The starting design is an antibody Fv that sits on the BAH domain of Arabidopsis thaliana DNA (cytosine-5)-methyltransferase 3, touching it mostly through the heavy chain (HC), with a few contacts from the light chain (LC). All structures and binding effects here come from computation, not measurement.

Target: RKMDVGGAVILEVDDQGETPLIYFVEYMFESSDNSKKLHGKLLQRGSETVLGTAANERELFLTNECLTVQLKDIKGTVSFEIRSRPWGHQYKKEHMAADKLDRARAEERKAKDLPIEYYCKSLYSPEKGGFFSLP

Starting design: VH: QVQLVQSGAEVKKPGASVKVSCKGSGYNFILYTIHWVRQAPGQRLEWIGEINPDDGTTYYNQKFKGRVTLTVDISASTAYMELSSLRSEDTAVYYCARSRRGSFLLLRLGVWGQGTLVTVSS VL: DVVMTQSPLSLPVTPGEPASISCRSSQSLQFGDVHNLLNWYLQKPGQSPQLLIYGASNRASGVPDRFSGSGSGTDFTLKISRVEAEDVGVYYCMQYLQRPYTFGQGTKVEIK

A model of the two together, with the target as the first chain:
Amino acid sequence: RKMDVGGAVILEVDDQGETPLIYFVEYMFESSDNSKKLHGKLLQRGSETVLGTAANERELFLTNECLTVQLKDIKGTVSFEIRSRPWGHQYKKEHMAADKLDRARAEERKAKDLPIEYYCKSLYSPEKGGFFSLP
Amino acid sequence: QVQLVQSGAEVKKPGASVKVSCKGSGYNFILYTIHWVRQAPGQRLEWIGEINPDDGTTYYNQKFKGRVTLTVDISASTAYMELSSLRSEDTAVYYCARSRRGSFLLLRLGVWGQGTLVTVSS
Amino acid sequence: DVVMTQSPLSLPVTPGEPASISCRSSQSLQFGDVHNLLNWYLQKPGQSPQLLIYGASNRASGVPDRFSGSGSGTDFTLKISRVEAEDVGVYYCMQYLQRPYTFGQGTKVEIK
Repeated sequence: RKMDVGGAVILEVDDQGETPLIYFVEYMFESSDNSKKLHGKLLQRGSETVLGTAANERELFLTNECLTVQLKDIKGTVSFEIRSRPWGHQYKKEHMAADKLDRARAEERKAKDLPIEYYCKSLYSPEKGGFFSLP
Repeated sequence: QVQLVQSGAEVKKPGASVKVSCKGSGYNFILYTIHWVRQAPGQRLEWIGEINPDDGTTYYNQKFKGRVTLTVDISASTAYMELSSLRSEDTAVYYCARSRRGSFLLLRLGVWGQGTLVTVSS
Repeated sequence: DVVMTQSPLSLPVTPGEPASISCRSSQSLQFGDVHNLLNWYLQKPGQSPQLLIYGASNRASGVPDRFSGSGSGTDFTLKISRVEAEDVGVYYCMQYLQRPYTFGQGTKVEIK
């Protein structure tokens, strides 16, 4: 269990039935009161975007919703990776084969009740309801 | 155990100001937006505004423009609503409620304070 | 501002019978293809409002399955399949598509 810049953390699971709140770790620092803090951006669930029920539960969307929290408030980490989108119309046969293997792995893990391995390919703007390329 | 506890009832004269507090407990205060909603006797609920505790960002119902100020004290886990230039029609029960940040499309005002009666009379 | 209109404003019911409450908005509350930005709240006598339904059709935690929400665009319905004595109170729809968030007039449900 390791918190790194570029990883993802769980900040809270509200017992009001909401899904876990997951943040992308942008940077970590120590504040003037000697507390260790993390600055992050919300990783939005696809179900909470315009995708709704069409969303893949493994895909998270980077937002510009920033938050600074103390490290003590972090409830855990998740398996998370940033994925390059195929550039324009340059999607190659090898990327399609890798995507197929990735989906098969995810289905196998779900059948074994293993933790979800999240990924992010896009930025989501809640205000505009649209998806954009990662910076 | 998650709760919002508001300050007690207030009686004010027209032209005065009132400041209602809303203390959150049992949760991480900065992860939730605080909304303020009022209800005059026998009337519908009316949204006043909201504040994000971590950066102080506010949105106000324009009906209250210039008369309402929302603030927070993060160290006390307390939000405040101040309403100035009170009129008799401001007599209402004032509620605070929270919503989790990032839930714009699935907004849930799931936890409410108990309400604060503000009476404005001459 | 988005105007929210409920009907009926008063709904006397017999325990065990279904109840249905309509909410109409002055403009579509649809966002994207699948989301409708409308909630339902119940205010029981002497209490704060409590969330029943969010996003038009999702039951909040702890809300009995006799409550259901449906509708899209400008027309929404809250149904109670079998009304119980504890369901009395005033039901409000609320839109959150745009600020200021606005509520319907309320529908008072009471036992005959």

Numbering is sequential along each chain, and residues without HC or LC belong to the target. In the third heavy-chain loop, HC Arg100 and HC Arg101 form salt bridges with Glu18 and Glu65, while HC Leu105 and HC Leu106 rest against Glu48. Elsewhere, HC Leu31 covers Leu11 and Leu21, HC Asp54 meets Leu67, and LC Phe31 lies on Val50.

In the mutant with LC serine 61 changed to asparagine, the predicted hold on the target is about the same. The longer side chain touches Gly17 as well as Gln16, but makes no hydrogen bond to either. The starting design remains the running best.

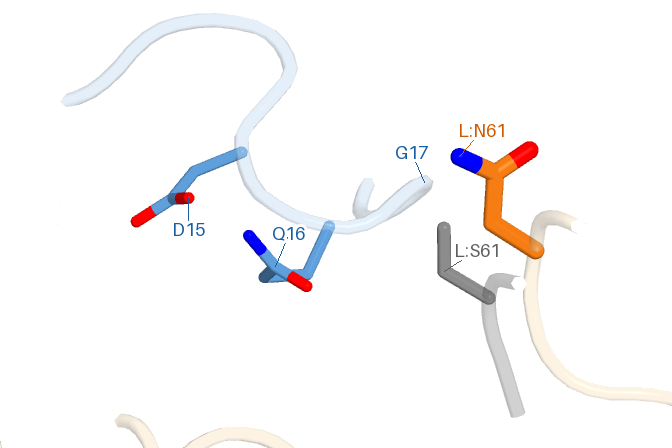
LC serine 61 to asparagine beside Gln16 and Gly17, with the old side chain gray, the new one orange and target residues blue. Throughout, dashed lines are the polar contacts of just the one model drawn; the text goes by what most predictions agree on, which may be fewer bonds.

Change LC valine 34 to threonine and the binder is expected to bind much like the running best. Valine only grazes Val50, whereas threonine hydrogen-bonds to its backbone. Loss of the bridge from HC Arg100 to Glu18 may cancel that gain.

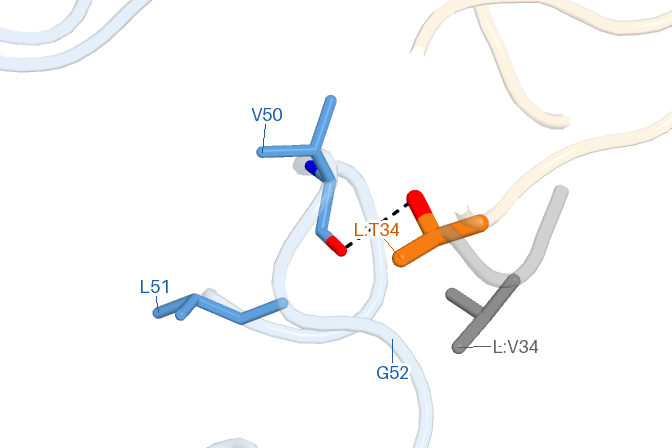
LC valine 34 to threonine, near Val50, Leu51 and Gly52.

What HC leucine 105 to isoleucine does is leave predicted binding roughly as it was. The differently branched isomer keeps its contact with Glu48 and lets go of Thr49, apparently at little cost.

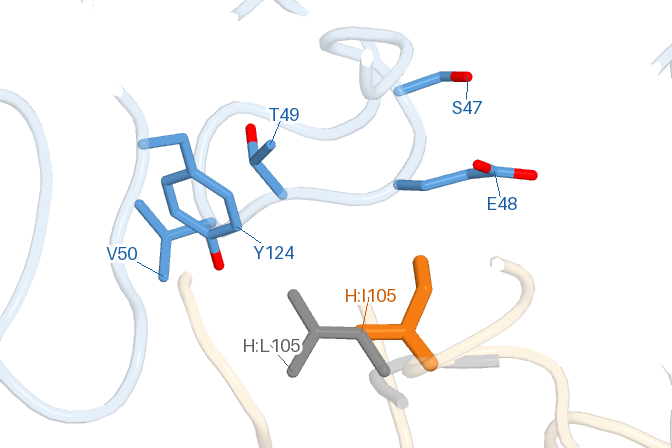
HC leucine 105 to isoleucine, near Glu48 and Thr49.

In modelled binding, the HC aspartate 54 to tyrosine mutant is greatly improved. Both residues touch Leu67, but tyrosine adds a hydrogen bond to the Thr68 backbone, and an aromatic ring probably suits a leucine neighbour better than a carboxylate does. This becomes the running best.

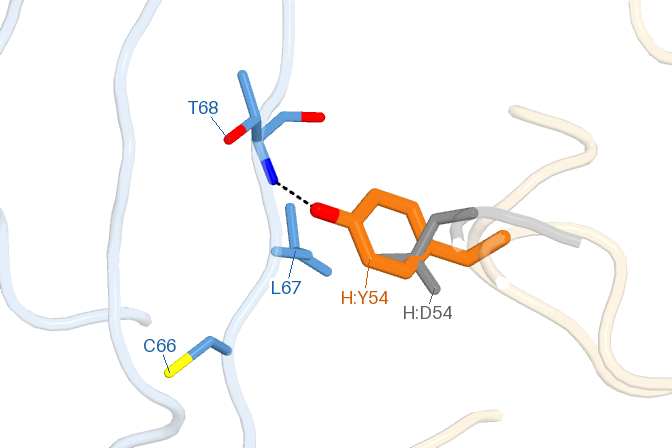
HC aspartate 54 to tyrosine, near Leu67 and Thr68.

Changing HC arginine 100 to serine, HC phenylalanine 104 to arginine, HC leucine 105 to serine and HC leucine 106 to histidine leaves a far weaker predicted binder. No reliable placement on the target emerges. The old residues hold Glu18, Leu21 and the loop around Glu48, so several supports probably fail together.

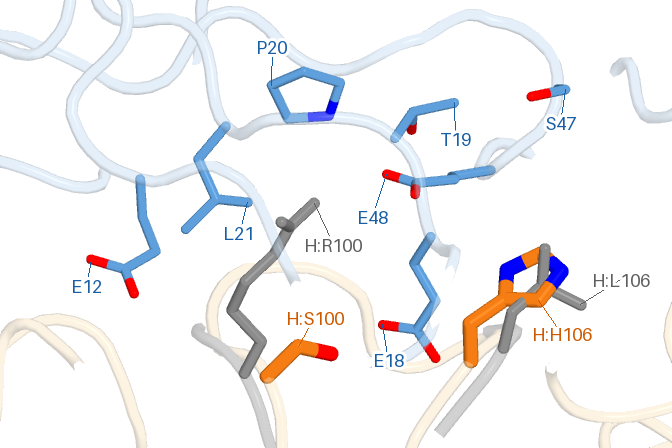
HC arginine 100 to serine and HC leucine 106 to histidine, with Glu18, Leu21 and Glu48.

In the HC phenylalanine 104 to glutamate mutant, the computed hold is weaker. The contact with Pro126 and a backbone hydrogen bond to Glu48 disappear. The new carboxylate lies near Glu65, which probably repels it, and the bridge from HC Arg101 to Glu65 breaks.

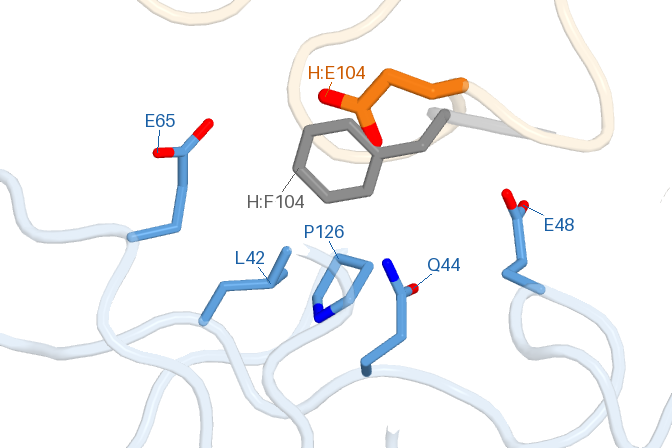
HC phenylalanine 104 to glutamate, near Glu48, Glu65 and Pro126.

Change HC serine 99 to alanine, HC arginine 101 to proline, HC leucine 107 to isoleucine and LC phenylalanine 31 to tyrosine, and the binder is predicted to end up weaker. Proline trades arginine's bonds to Tyr23, Glu65 and Cys66 for contact with Leu21. LC Tyr31 stays on Val50, and the other two positions make no lasting contact. No single substitution can be blamed.

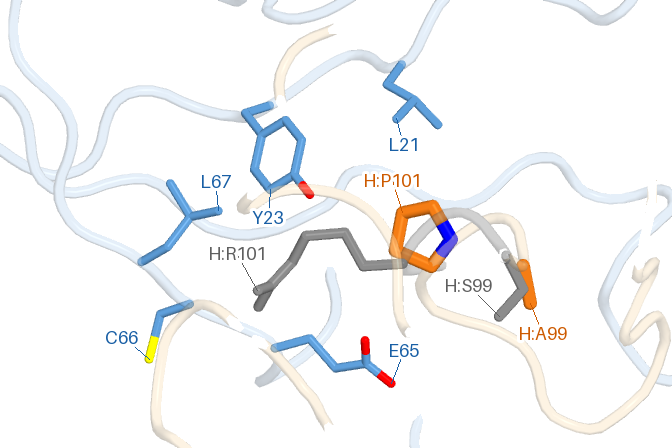
HC arginine 101 to proline and HC serine 99 to alanine, with Leu21, Tyr23 and Glu65.

What LC valine 34 to serine does is reduce predicted binding. Like threonine, serine turns a glancing contact into a hydrogen bond with the Val50 backbone, so the contacts do not explain the drop. The branching that valine and threonine share may matter.

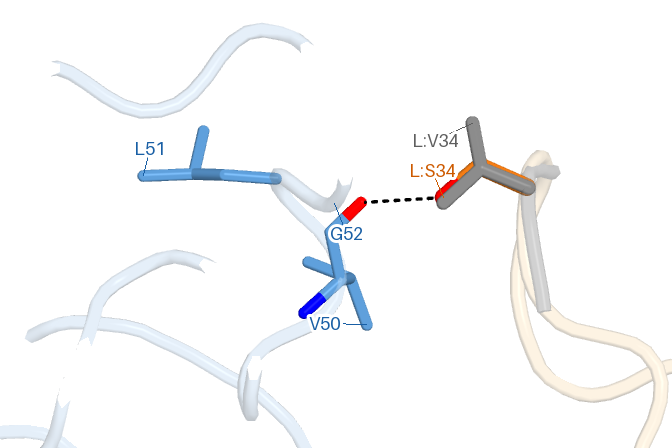
LC valine 34 to serine, near Val50, Leu51 and Gly52.

In computed binding, the mutant combining HC arginine 100 to phenylalanine with HC arginine 108 to lysine is severely impaired, and its position on the target is uncertain. Both arginines pair with Glu18, and HC Arg108 also with Glu48. Phenylalanine has no charge and lysine offers fewer hydrogen bonds, so this network plausibly unravels.

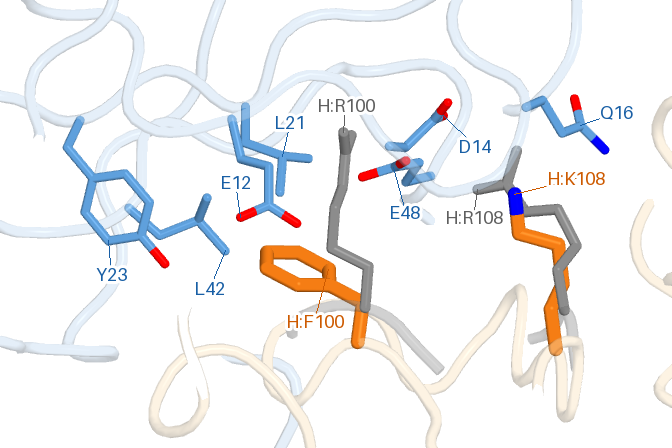
HC arginine 100 to phenylalanine and HC arginine 108 to lysine, with Gln16, Leu21 and Glu48.

Together, HC serine 99 to alanine, HC arginine 101 to proline, LC phenylalanine 31 to tyrosine and LC leucine 97 to methionine leave a weaker predicted binder. Proline again gives up polar bonds for Leu21, while LC Tyr31 now leaves Val50 to bond with the Pro126 backbone. HC Ala99 and LC Met97 have no stable target partner.

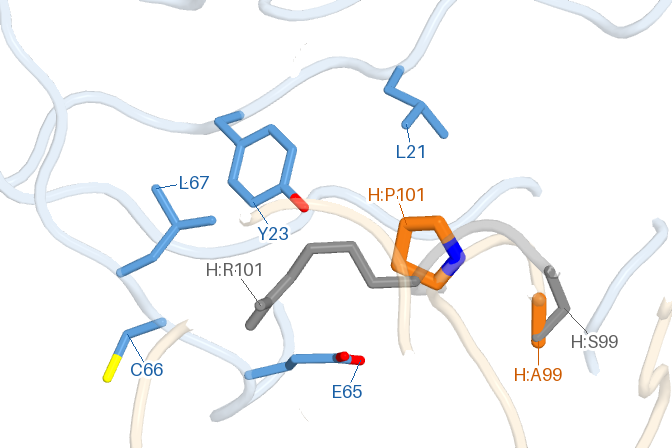
HC arginine 101 to proline and HC serine 99 to alanine, with Leu21, Glu65 and Cys66.

In the HC tyrosine 32 to arginine mutant, the modelled hold is much weaker. Tyrosine lies against Glu12 and hydrogen-bonds to it, whereas arginine bridges to Glu12, Asp15 and Glu18. That looks attractive, but HC Arg100 loses its bridge to Glu18 and HC Leu31 leaves Leu21. The new charge may be competing for a partner already in use.

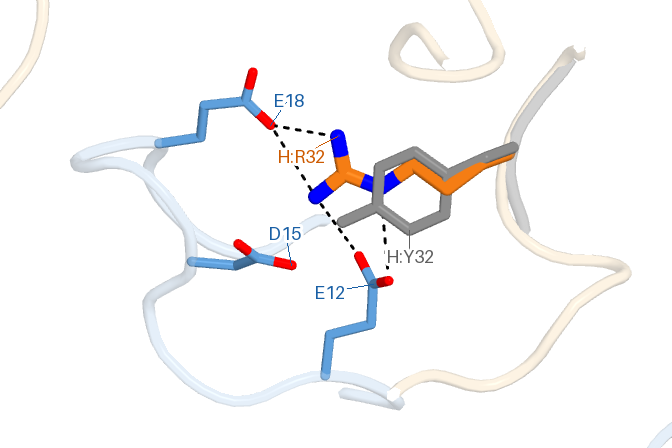
HC tyrosine 32 to arginine, near Glu12, Asp15 and Glu18.

Change HC arginine 101 to proline alone and the binder is expected to roughly match the running best. Packing against Leu21, and perhaps a stiffer loop, may repay the lost bonds to Tyr23, Glu65 and Cys66. Proline by itself therefore does not account for the two earlier setbacks that include it.

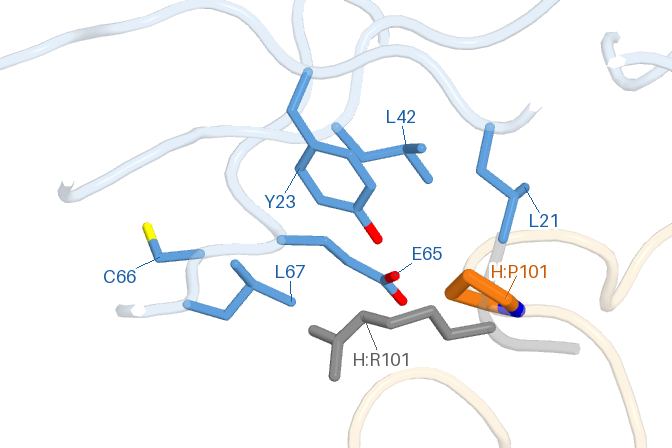
HC arginine 101 to proline, near Leu21, Tyr23 and Glu65.

What HC serine 99 to arginine and HC phenylalanine 104 to glycine do together is boost predicted binding. The arginine finds no steady target partner, and glycine gives up Pro126, only brushing Gln44 and Glu48. Next door, however, HC Leu105 now bonds backbone to backbone with Glu48 and reaches Val50. Glycine's flexibility may let the loop settle, though neither substitution is tested alone. Both are carried forward.

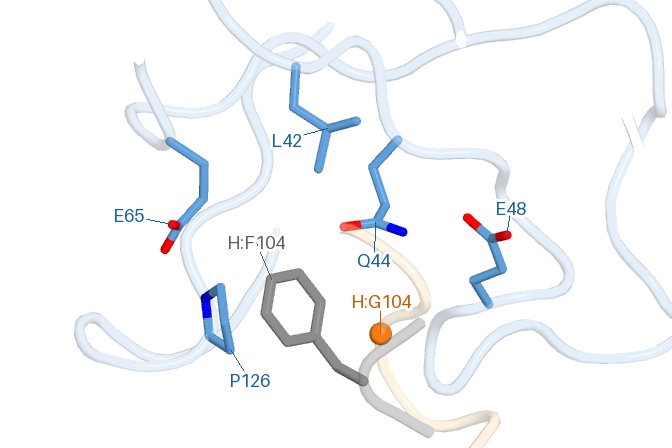
HC phenylalanine 104 to glycine, near Gln44, Glu48 and Pro126.

With HC threonine 33 to tyrosine, HC threonine 57 to lysine, HC glycine 110 to asparagine and LC phenylalanine 31 to histidine, modelled binding is slightly improved. Two previously little-used positions engage: HC Tyr33 hydrogen-bonds to Glu65, and HC Asn110 bonds to Glu18 while resting on Gln16. These gains may outweigh the looser contact of LC His31 with Val50, while HC Lys57 has no consistent contact. All four join the running best.

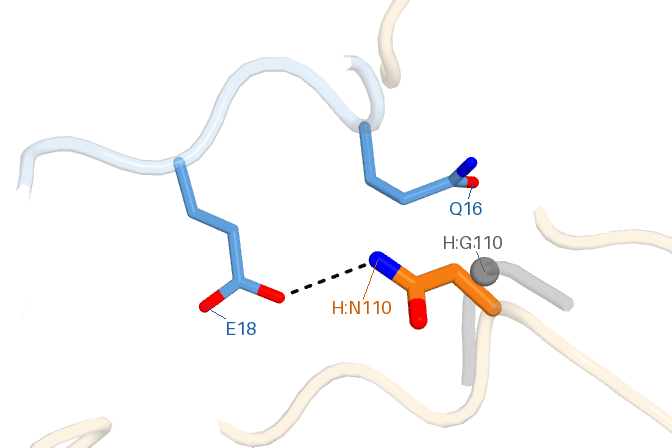
HC glycine 110 to asparagine, near Gln16 and Glu18.

HC glycine 102 to tyrosine with LC serine 61 to lysine leaves a weaker predicted binder. Tyrosine exchanges glycine's backbone bond to Gln44 for contacts with Leu42 and Glu65, and Glu65 loses its bonds to HC Tyr33 and HC Arg101. Crowding there may outweigh the lysine's new bond to the Asp15 backbone.

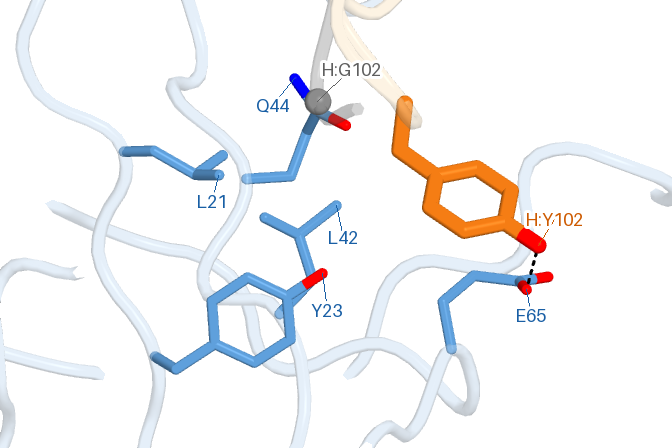
HC glycine 102 to tyrosine, near Leu42, Gln44 and Glu65.

In the HC asparagine 110 to serine mutant, the computed hold is essentially unchanged. The shorter side chain loses the bond to Glu18 and only skims Gln16, suggesting that those contacts add little. Asparagine stays in the running best.

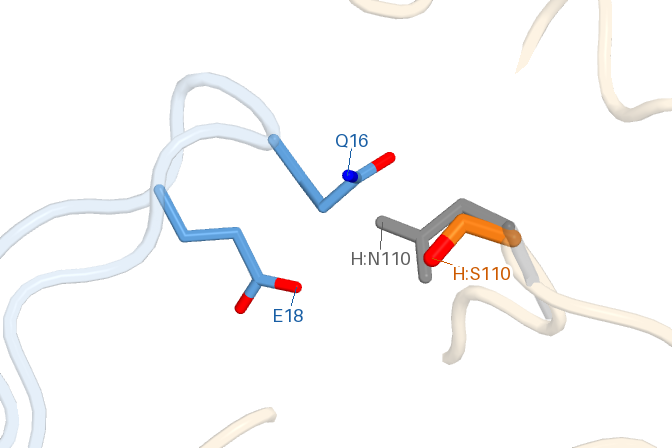
HC asparagine 110 to serine, near Gln16 and Glu18.

Change HC leucine 105 to aspartate and the binder is predicted to bind about like the running best. Hydrogen bonds to Tyr124 and the Val50 backbone replace packing against Thr49 and Val50, apparently an even trade. The backbone bond with Glu48 survives. Leucine is kept.

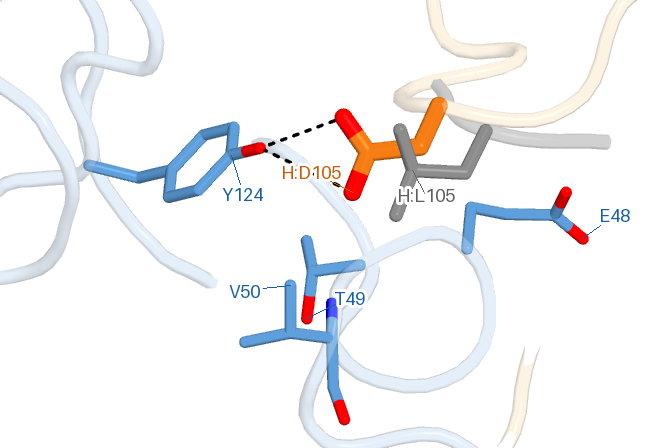
HC leucine 105 to aspartate, near Glu48, Val50 and Tyr124.

The joint effect of HC tyrosine 27 to lysine, HC serine 103 to tyrosine, HC leucine 105 to threonine and LC serine 61 to asparagine is to reduce predicted binding. HC Lys27, HC Tyr103 and LC Asn61 gain hydrogen bonds to Asp14, Glu18 and Gln16, respectively, but the binder shifts. HC Thr105 leaves the Glu48 loop for Pro126, and HC Leu31 and HC Tyr32 lose Glu12, which probably costs more than the new bonds return.

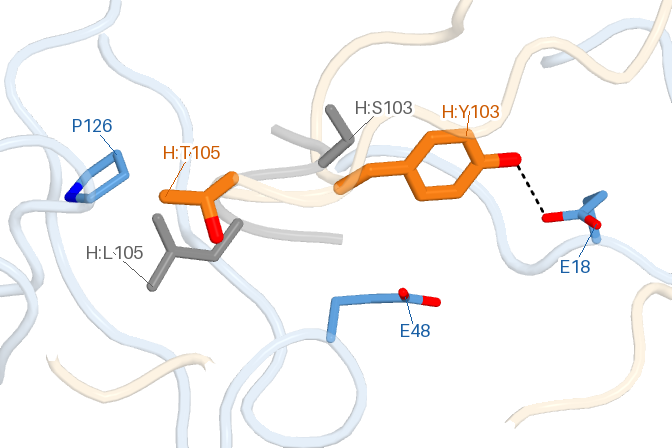
HC leucine 105 to threonine and HC serine 103 to tyrosine, with Glu18, Glu48 and Pro126, and the old binder overlaid on the new pose.

With HC tyrosine 54 to aspartate, HC glycine 104 to phenylalanine, HC asparagine 110 to glycine and LC histidine 31 to phenylalanine, modelled binding is impaired. These reversions restore ring contacts with Pro126 and Val50 but remove hydrogen bonds to Thr68 and Glu18, along with the backbone pairing of HC Leu105 and Glu48. Given its earlier effect alone, losing the tyrosine probably contributes.

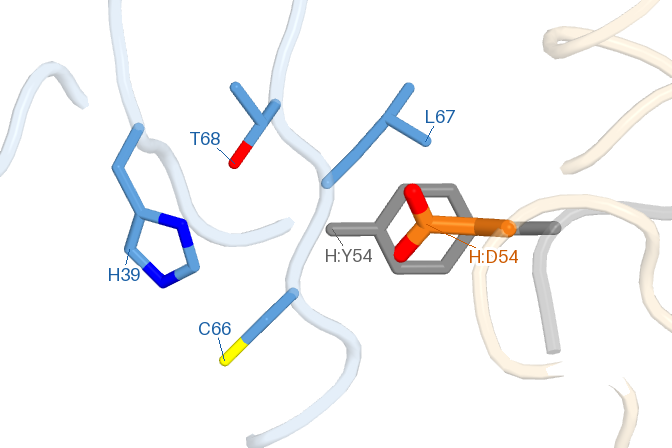
HC tyrosine 54 to aspartate, near Leu67 and Thr68.

The best design overall is predicted to bind far better than the start and has a confidently modelled interface. It carries HC Tyr33, HC Tyr54, HC Lys57, HC Arg99, HC Gly104, HC Asn110 and LC His31.

Final design: VH: QVQLVQSGAEVKKPGASVKVSCKGSGYNFILYYIHWVRQAPGQRLEWIGEINPYDGKTYYNQKFKGRVTLTVDISASTAYMELSSLRSEDTAVYYCARRRRGSGLLLRLNVWGQGTLVTVSS VL: DVVMTQSPLSLPVTPGEPASISCRSSQSLQHGDVHNLLNWYLQKPGQSPQLLIYGASNRASGVPDRFSGSGSGTDFTLKISRVEAEDVGVYYCMQYLQRPYTFGQGTKVEIK

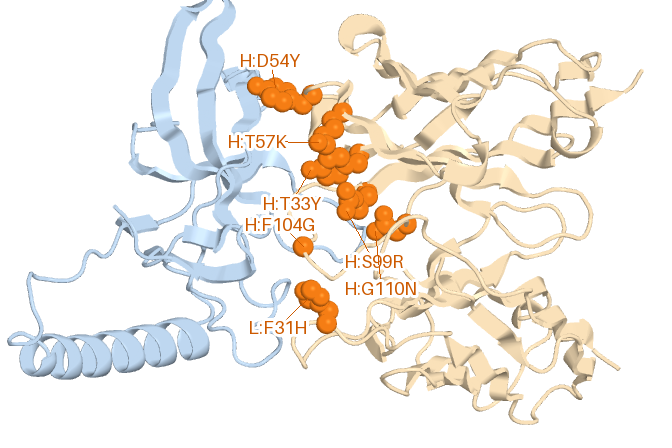
The whole final complex, with the target pale blue, the binder pale orange and side chains that differ from the start as orange spheres.

For this target, the predictions most clearly favor tyrosine at HC 54, lying on Leu67 and bonding to Thr68, and tyrosine over arginine at HC 32, against Glu12. They also favor arginines at HC 100 and HC 108 facing Glu18 and Glu48, and glycines at HC 102 and HC 104, where the loop's backbone approaches Gln44 and Glu48, though that evidence comes from combined substitutions. HC 101, HC 105 and HC 110 are more permissive, while LC 34 seems to prefer a branched side chain to serine.

The predictions argue against an acid at HC 104 near Glu65, and against wholesale changes to the residues gripping Glu18 and Glu48. Although the site is acidic, an extra salt bridge or hydrogen bond is no guarantee of stronger predicted binding, especially when it displaces contacts already there.